The target was the anti-sigma factor antagonist from Actinoplanes.

Target sequence: MIGVRNDVAVVTPSHDLDAAASELLREALADAVRDHRHVIVDMHAAPTIDSAGLSLLVRAYNDAKARGGTLSLAAPSRYVVTVLHTMKLHQIFAVYPDVDAALLVRQLETETSASAGPIQ

Starting minibinder sequence: MSEGERQARLRKLRADLRGWQDLEDLYQEMLRTGLSGFSPETIRGSIANVRIHIAATRAQIAALE

Predicted starting complex, target first:
Amino acid sequence: MIGVRNDVAVVTPSHDLDAAASELLREALADAVRDHRHVIVDMHAAPTIDSAGLSLLVRAYNDAKARGGTLSLAAPSRYVVTVLHTMKLHQIFAVYPDVDAALLVRQLETETSASAGPIQ
Amino acid sequence: MSEGERQARLRKLRADLRGWQDLEDLYQEMLRTGLSGFSPETIRGSIANVRIHIAATRAQIAALE
């Protein structure tokens, strides 16, 4: 499911991020990364992840990075965080305790950039 | 183990294998482009780890075929 808040796409897997869930989410996540500079994946309902889920997230990260955007994770379980660390992915994804925290950081960064940006 | 259970396990393992193979391809892309900010050494370590998973998954498939 994709929601948009403050021009940030929030993609929320409804189940563990396994092969079936990843296939269902693939187009939606690709579209979110294409259409929005900043994407948050809300992991609150996906306490586990397998190789298909990992590849989905890394692909979305690479696509976002290539477009000058971001992809971050909200509310990953302790297990998901452990998997990311084991796979040396823990430094790629900015991780937040929940979506609201991630949105606040995005909003503050946007306001800071807008203040600094218009002076030629 | 029933034939239905064996086929279900094989389907899961083949999906796992595809996921690990995709992940290796994505790490190789990160290495080629330099966009990740990680050193090539770090990315190569990640590739080596994924290759261990690929080999293990292939062995599990072979054991059930």

All structures and binding outcomes were predictions from interface models, not measurements.

## Design 1

Two binder mutations were combined: F to D at position 38, in the loop, and H to F at position 53, in helix 2. F38 had rested against target Q91 and I92, and H53 against target M87. The calculation favored the pair over the start, and this design became the reference, the basis for further mutation and comparison. D38 hydrogen-bonded to target Y61, while F53 kept the M87 contact. Binder S36 reached target K65, binder S46 and N49 engaged target K88, and binder Y27 lost its hydrogen bond to the target backbone. Neither mutation could be credited alone.

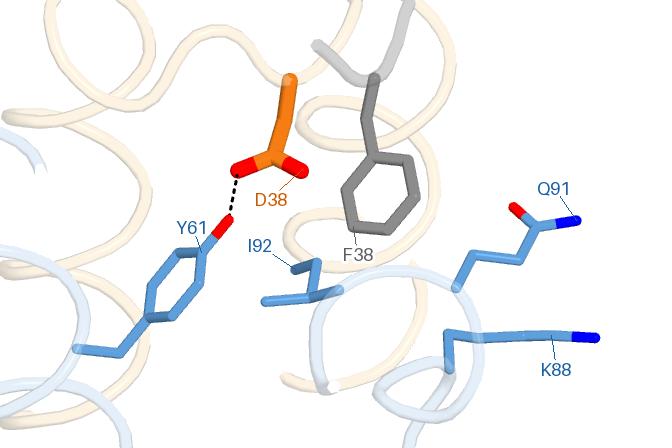
F to D at position 38, with the old side chain gray, the new one orange, and target Y61, K88, Q91 and I92 blue. Only one of the repeated predictions is pictured each time, with dashes for its possible hydrogen bonds; only those that persist from model to model count as bonds in the text.

## Design 2

A to V at position 15, in helix 1, accompanied N to E at position 49, in helix 2. A15 had grazed target S51; N49 had hydrogen-bonded to the backbone of target T86 and touched M87 and K88. The calculation was indifferent, and the reference stood. V15 remained peripheral, while E49 formed a salt bridge with target K88, perhaps offsetting the lost hydrogen bond.

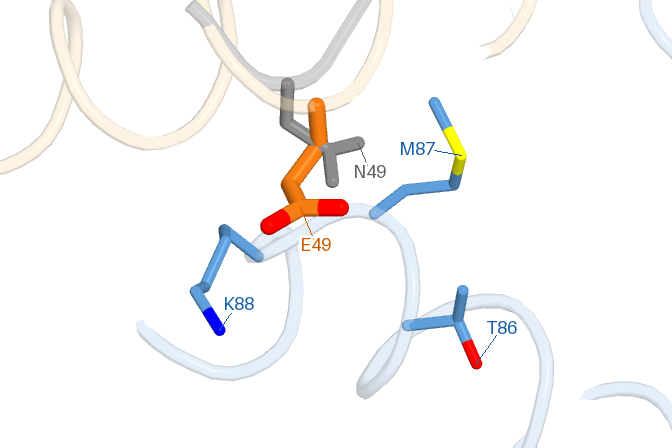
N to E at position 49, with target T86, M87 and K88.

## Design 3

S to L at position 46 replaced a helix 2 residue that hydrogen-bonded to the backbone of target K88. It was strongly disfavored by the calculation and dropped. The binder could not be placed reliably, so no contacts were available to explain the result.

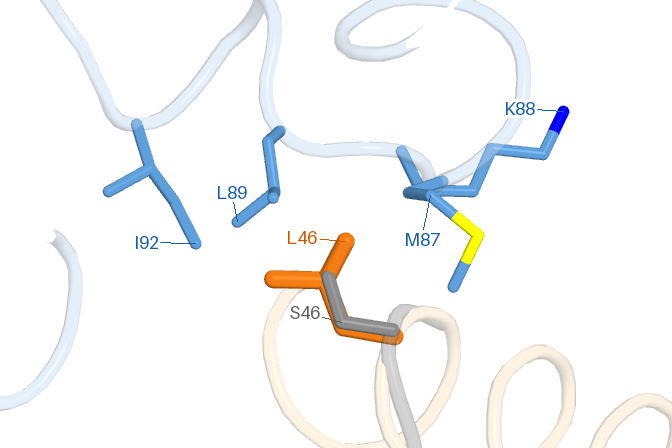
S to L at position 46, overlaid on the earlier pose beside target M87, K88, L89 and I92.

## Design 4

In helix 1, W to L at position 20 changed a residue spanning target S51, L54 and M87. The calculation strongly disfavored this design. L20 reached only S51, suggesting that the broad indole ring was needed to cover the two hydrophobic target residues.

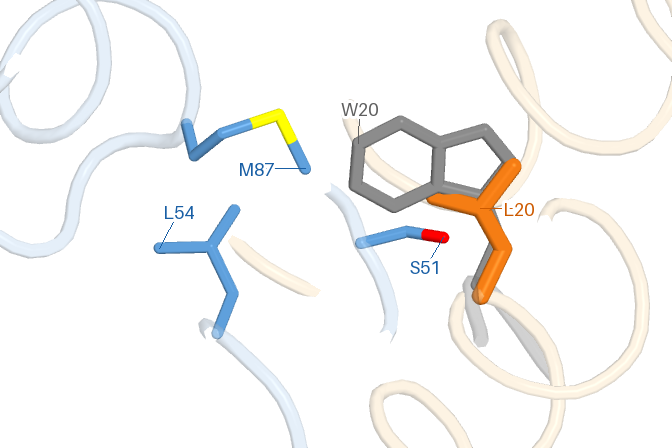
W to L at position 20, with target S51, L54 and M87.

## Design 5

F to L at position 53 removed the binder ring lying against target M87. The mutation was heavily disfavored relative to the reference. No dependable model of the complex emerged, leaving the cause unclear.

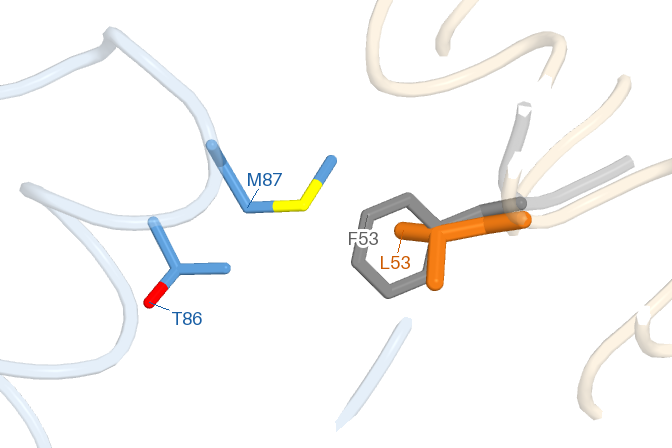
F to L at position 53, beside target T86 and M87.

## Design 6

The mutation was L to I at position 26, where helix 1 met target S55, V58 and R59. Strongly favored by the calculation, this design became the reference. I26 touched the same three residues, so the contacts did not explain the gain. Isoleucine branches at the β-carbon, nearer the backbone than leucine, and that shape may have fitted this surface better.

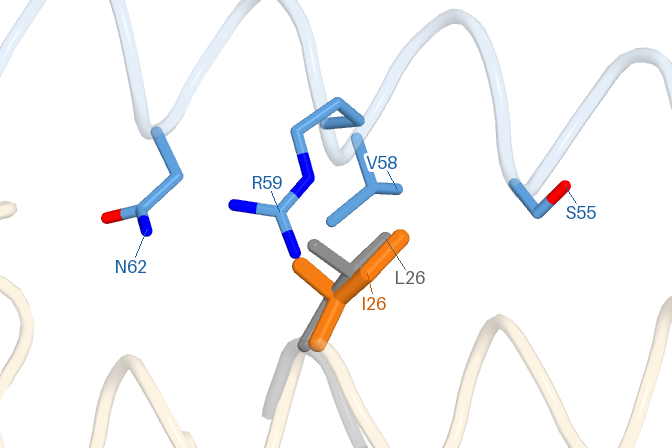
L to I at position 26, with target S55, V58, R59 and N62.

## Design 7

S to P at position 46 replaced the serine bonded to the backbone of target K88. The calculation showed no preference, and serine was retained. P46 lay against K88, and binder L23 gained contact with target L54. Added packing may have compensated for the missing hydrogen bond.

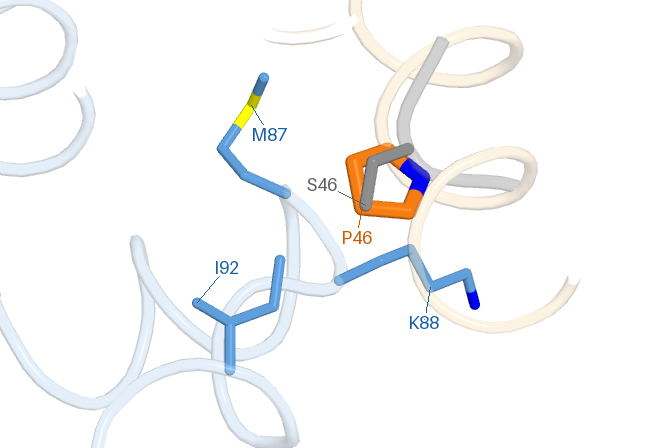
S to P at position 46, near target M87, K88 and I92.

## Design 8

Q to E at position 21 altered a helix 1 residue with no consistent target contact. It was neither favored nor disfavored and was not kept. E21 also lacked a steady partner, so its charge probably mattered little to the interface.

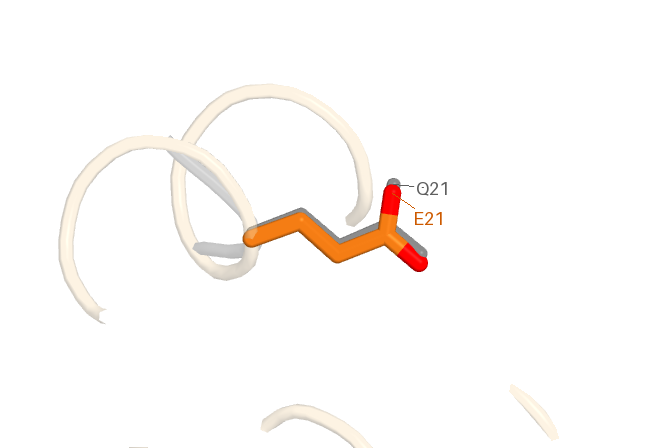
Q to E at position 21, with no target residue near enough to draw.

## Design 9

L to I at position 23 was paired with I to F at position 26. Both helix 1 residues had contacted target S55 and V58, and I26 also reached target R59. The calculation strongly disfavored the combination. The binder's placement became uncertain. A bulky ring might have crowded the surface around target V58, but the two effects could not be separated.

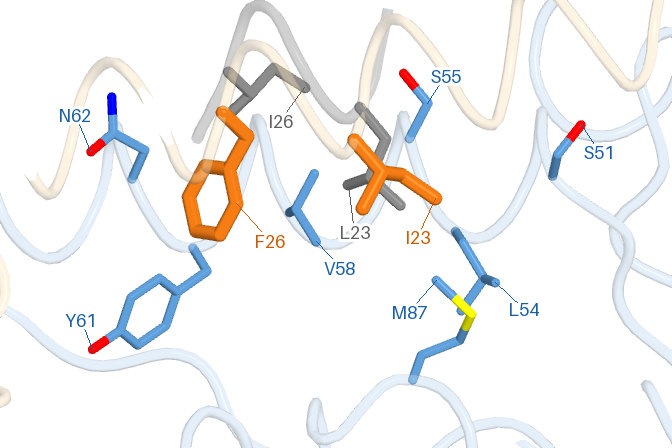
L to I at position 23 and I to F at position 26, with target residues including L54, S55, V58 and N62.

## Design 10

S to A at position 36 removed the hydroxyl from a loop residue resting on target K65. This design was strongly disfavored. A36 only brushed K65, and binder D38 lost its packing against target Y61. The serine may have supported a loop shape that positioned D38.

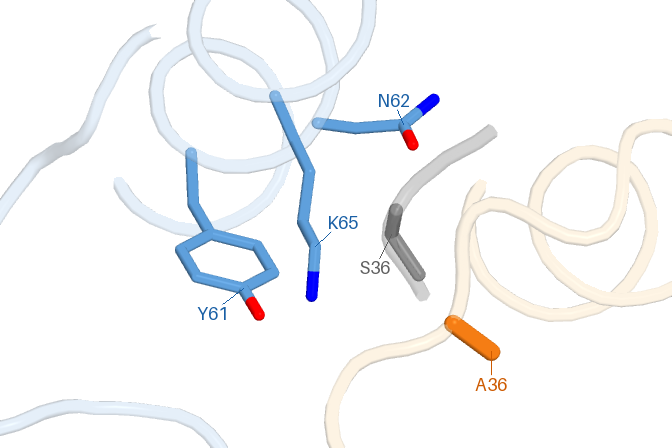
S to A at position 36, with target Y61, N62 and K65.

## Design 11

D to G at position 16 changed a helix 1 residue that sat near the like-charged target D50 and hydrogen-bonded through its backbone to target S51. The outcome was neutral, leaving the reference in place. G16 kept that bond, which needed no side chain. Any relief of repulsion may have been offset by glycine's low helix propensity.

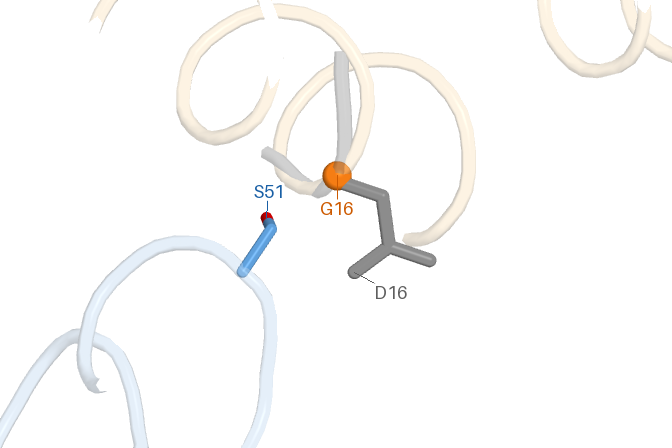
D to G at position 16, beside target S51.

## Design 12

This design combined D to E at position 38 with N to H at position 49. D38 had hydrogen-bonded to target Y61; N49 had bonded to the backbone of target T86 and touched M87 and K88. Together they were strongly disfavored by the calculation. E38 kept its hydrogen bond but packed against target I92 instead of Y61. H49 retained only K88, and binder S46 lost its bond to that residue's backbone. Either larger side chain could have disturbed the fit.

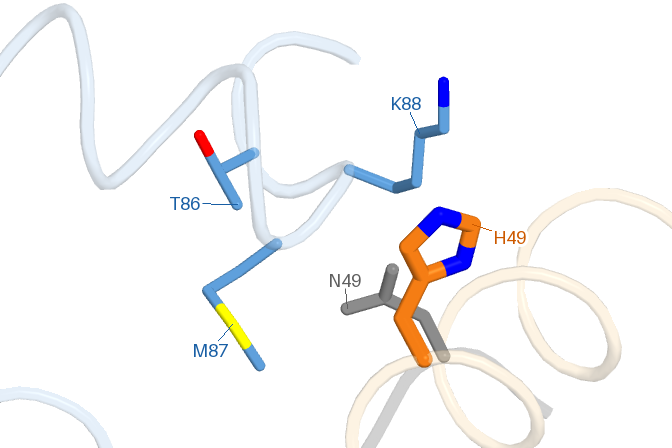
N to H at position 49, with target T86, M87 and K88.

## Design 13

D to L at position 38 replaced the loop's hydrogen-bonding partner for target Y61. The calculation disfavored it. L38 lay against target I92, while binder S36 exchanged its contact with target K65 for a backbone hydrogen bond to Y61. Binder Y27 also lost contact with target V58. Nonpolar packing apparently did not make up for the aspartate's interactions.

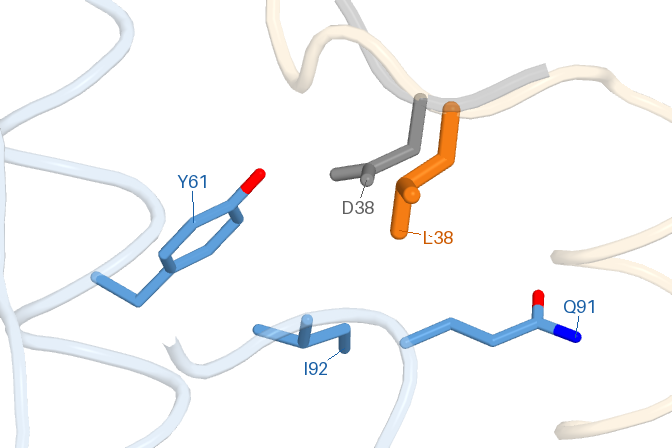
D to L at position 38, with target Y61, Q91 and I92.

## Design 14

S to L at position 46 recurred, now alongside binder I26, again replacing the serine bonded to the backbone of target K88. The design was favored by the calculation and became the reference. L46 packed against target K88 and L89, plausibly burying more nonpolar surface. Binder L23, D38 and T42 gained contacts with target L54, I92 and Q91, respectively, while binder S36 left target K65. Only position 26 distinguished this design from design 3, suggesting that the mutation's effect depended on how helix 1 was seated.

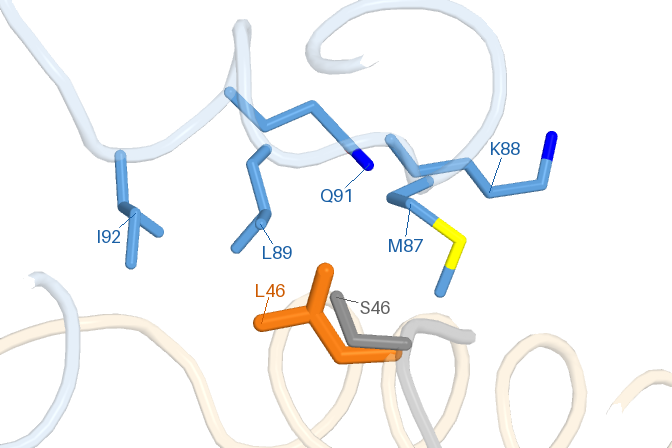
S to L at position 46, with target M87, K88, L89, Q91 and I92.

## Design 15

I to T at position 26 introduced a hydroxyl where the binder touched target S55, V58 and R59. The calculation rated the two about equally, and isoleucine stayed. T26 lost S55, kept the other two contacts and hydrogen-bonded to R59. Threonine is also β-branched, consistent with a preference for that shape.

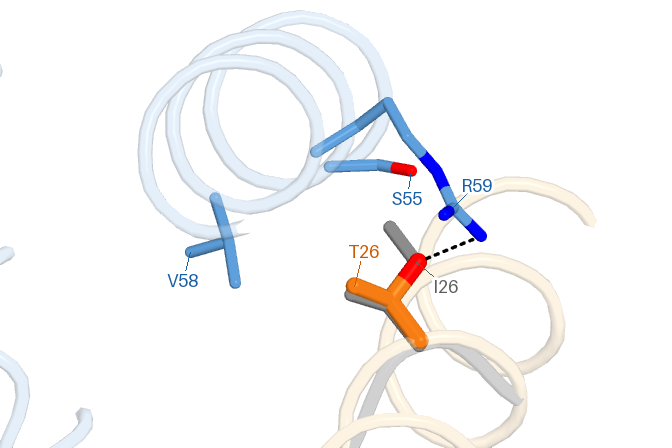
I to T at position 26, with target S55, V58 and R59.

## Design 16

D to Y at position 38 enlarged a residue that hydrogen-bonded to target Y61 and now also touched I92. It was strongly disfavored by the calculation. Y38 kept those interactions and added hydrogen bonds to the backbone of target Q91 and I92. However, binder L23, M30 and T42 lost contact with target L54, Y61 and Q91, respectively. The large ring may have gained local contacts at the expense of the wider fit.

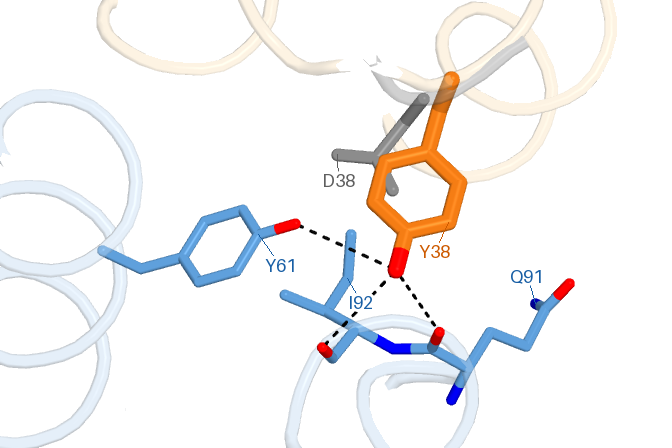
D to Y at position 38, with target Y61, Q91 and I92.

## Design 17

L to F at position 35 changed the loop residue against target A66. The calculation favored neither version, so leucine remained. F35 kept that contact, and binder S36 gained one with target Y61. The ring found no additional partner, which may explain the lack of benefit.

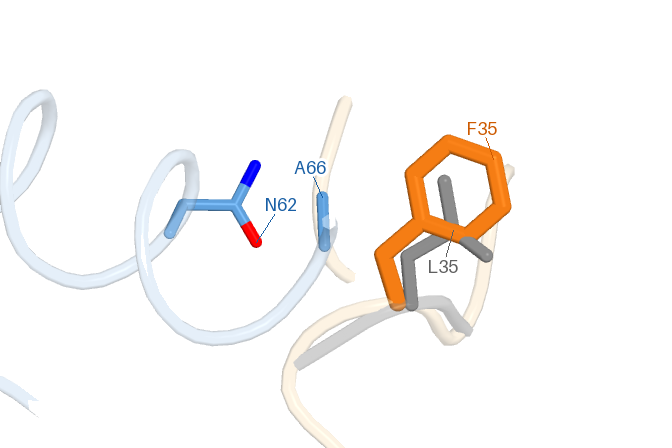
L to F at position 35, near target N62 and A66.

## Design 18

F to V at position 53 shortened the side chain covering target T86 and M87. The result was level with the reference, which was retained. V53 touched only M87, and binder L23 lost target L54. A ring thus seemed dispensable in this background, although the contacts did not explain why leucine had fared so differently in an earlier one.

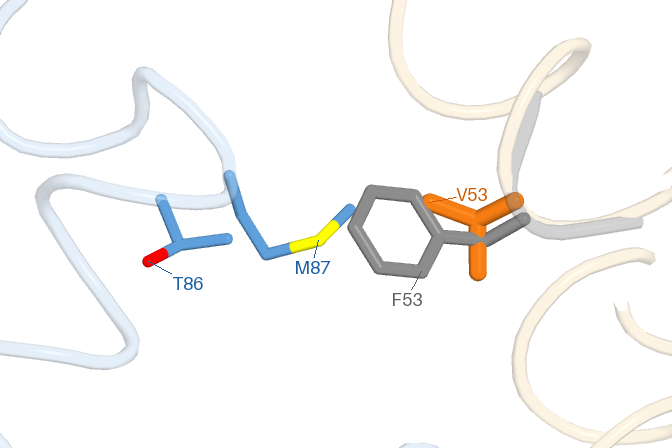
F to V at position 53, beside target T86 and M87.

## Final design

Design 14 was the best overall and was strongly favored over the start by the calculation, with a confidently predicted interface. It carried L to I at position 26, F to D at position 38, S to L at position 46 and H to F at position 53.

Final sequence: MSEGERQARLRKLRADLRGWQDLEDIYQEMLRTGLSGDSPETIRGLIANVRIFIAATRAQIAALE

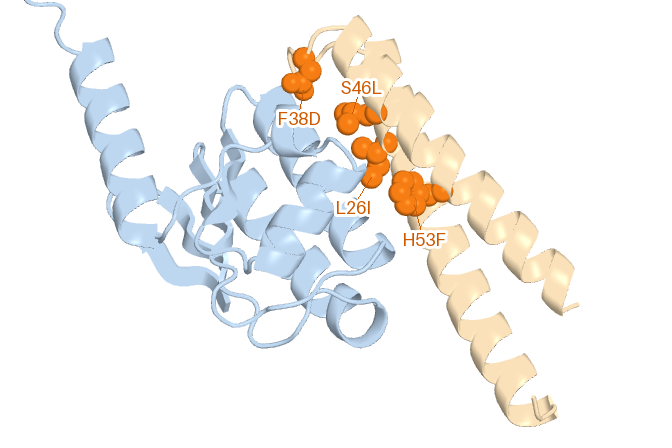
The final complex, with the target pale blue, the binder pale orange and side chains differing from the start as orange spheres.

The predictions favored a largely hydrophobic helix 1 face against target L54, S55, V58 and M87, with tryptophan at binder position 20, leucine retained at 23 and a β-branched residue, isoleucine or threonine, at 26. In the binder loop, they favored short polar side chains: serine at 36 and aspartate at 38, the latter bonded to target Y61. Helix 2 covered target T86 through L89, with leucine favored at binder position 46 only once I26 was present. Asparagine at 49 supplied a hydrogen bond to the target backbone, though glutamate appeared tolerable, and phenylalanine or valine served at 53.

The predictions argued against leucine at binder positions 20 and 53, alanine at 36, and leucine or tyrosine at 38. They also disfavored the binder pairs I23 with F26 and E38 with H49, whose members were never tested separately. Mutations at binder positions 15, 16, 21 and 35 made little difference, and extra hydrogen bonds alone did not ensure stronger predicted binding.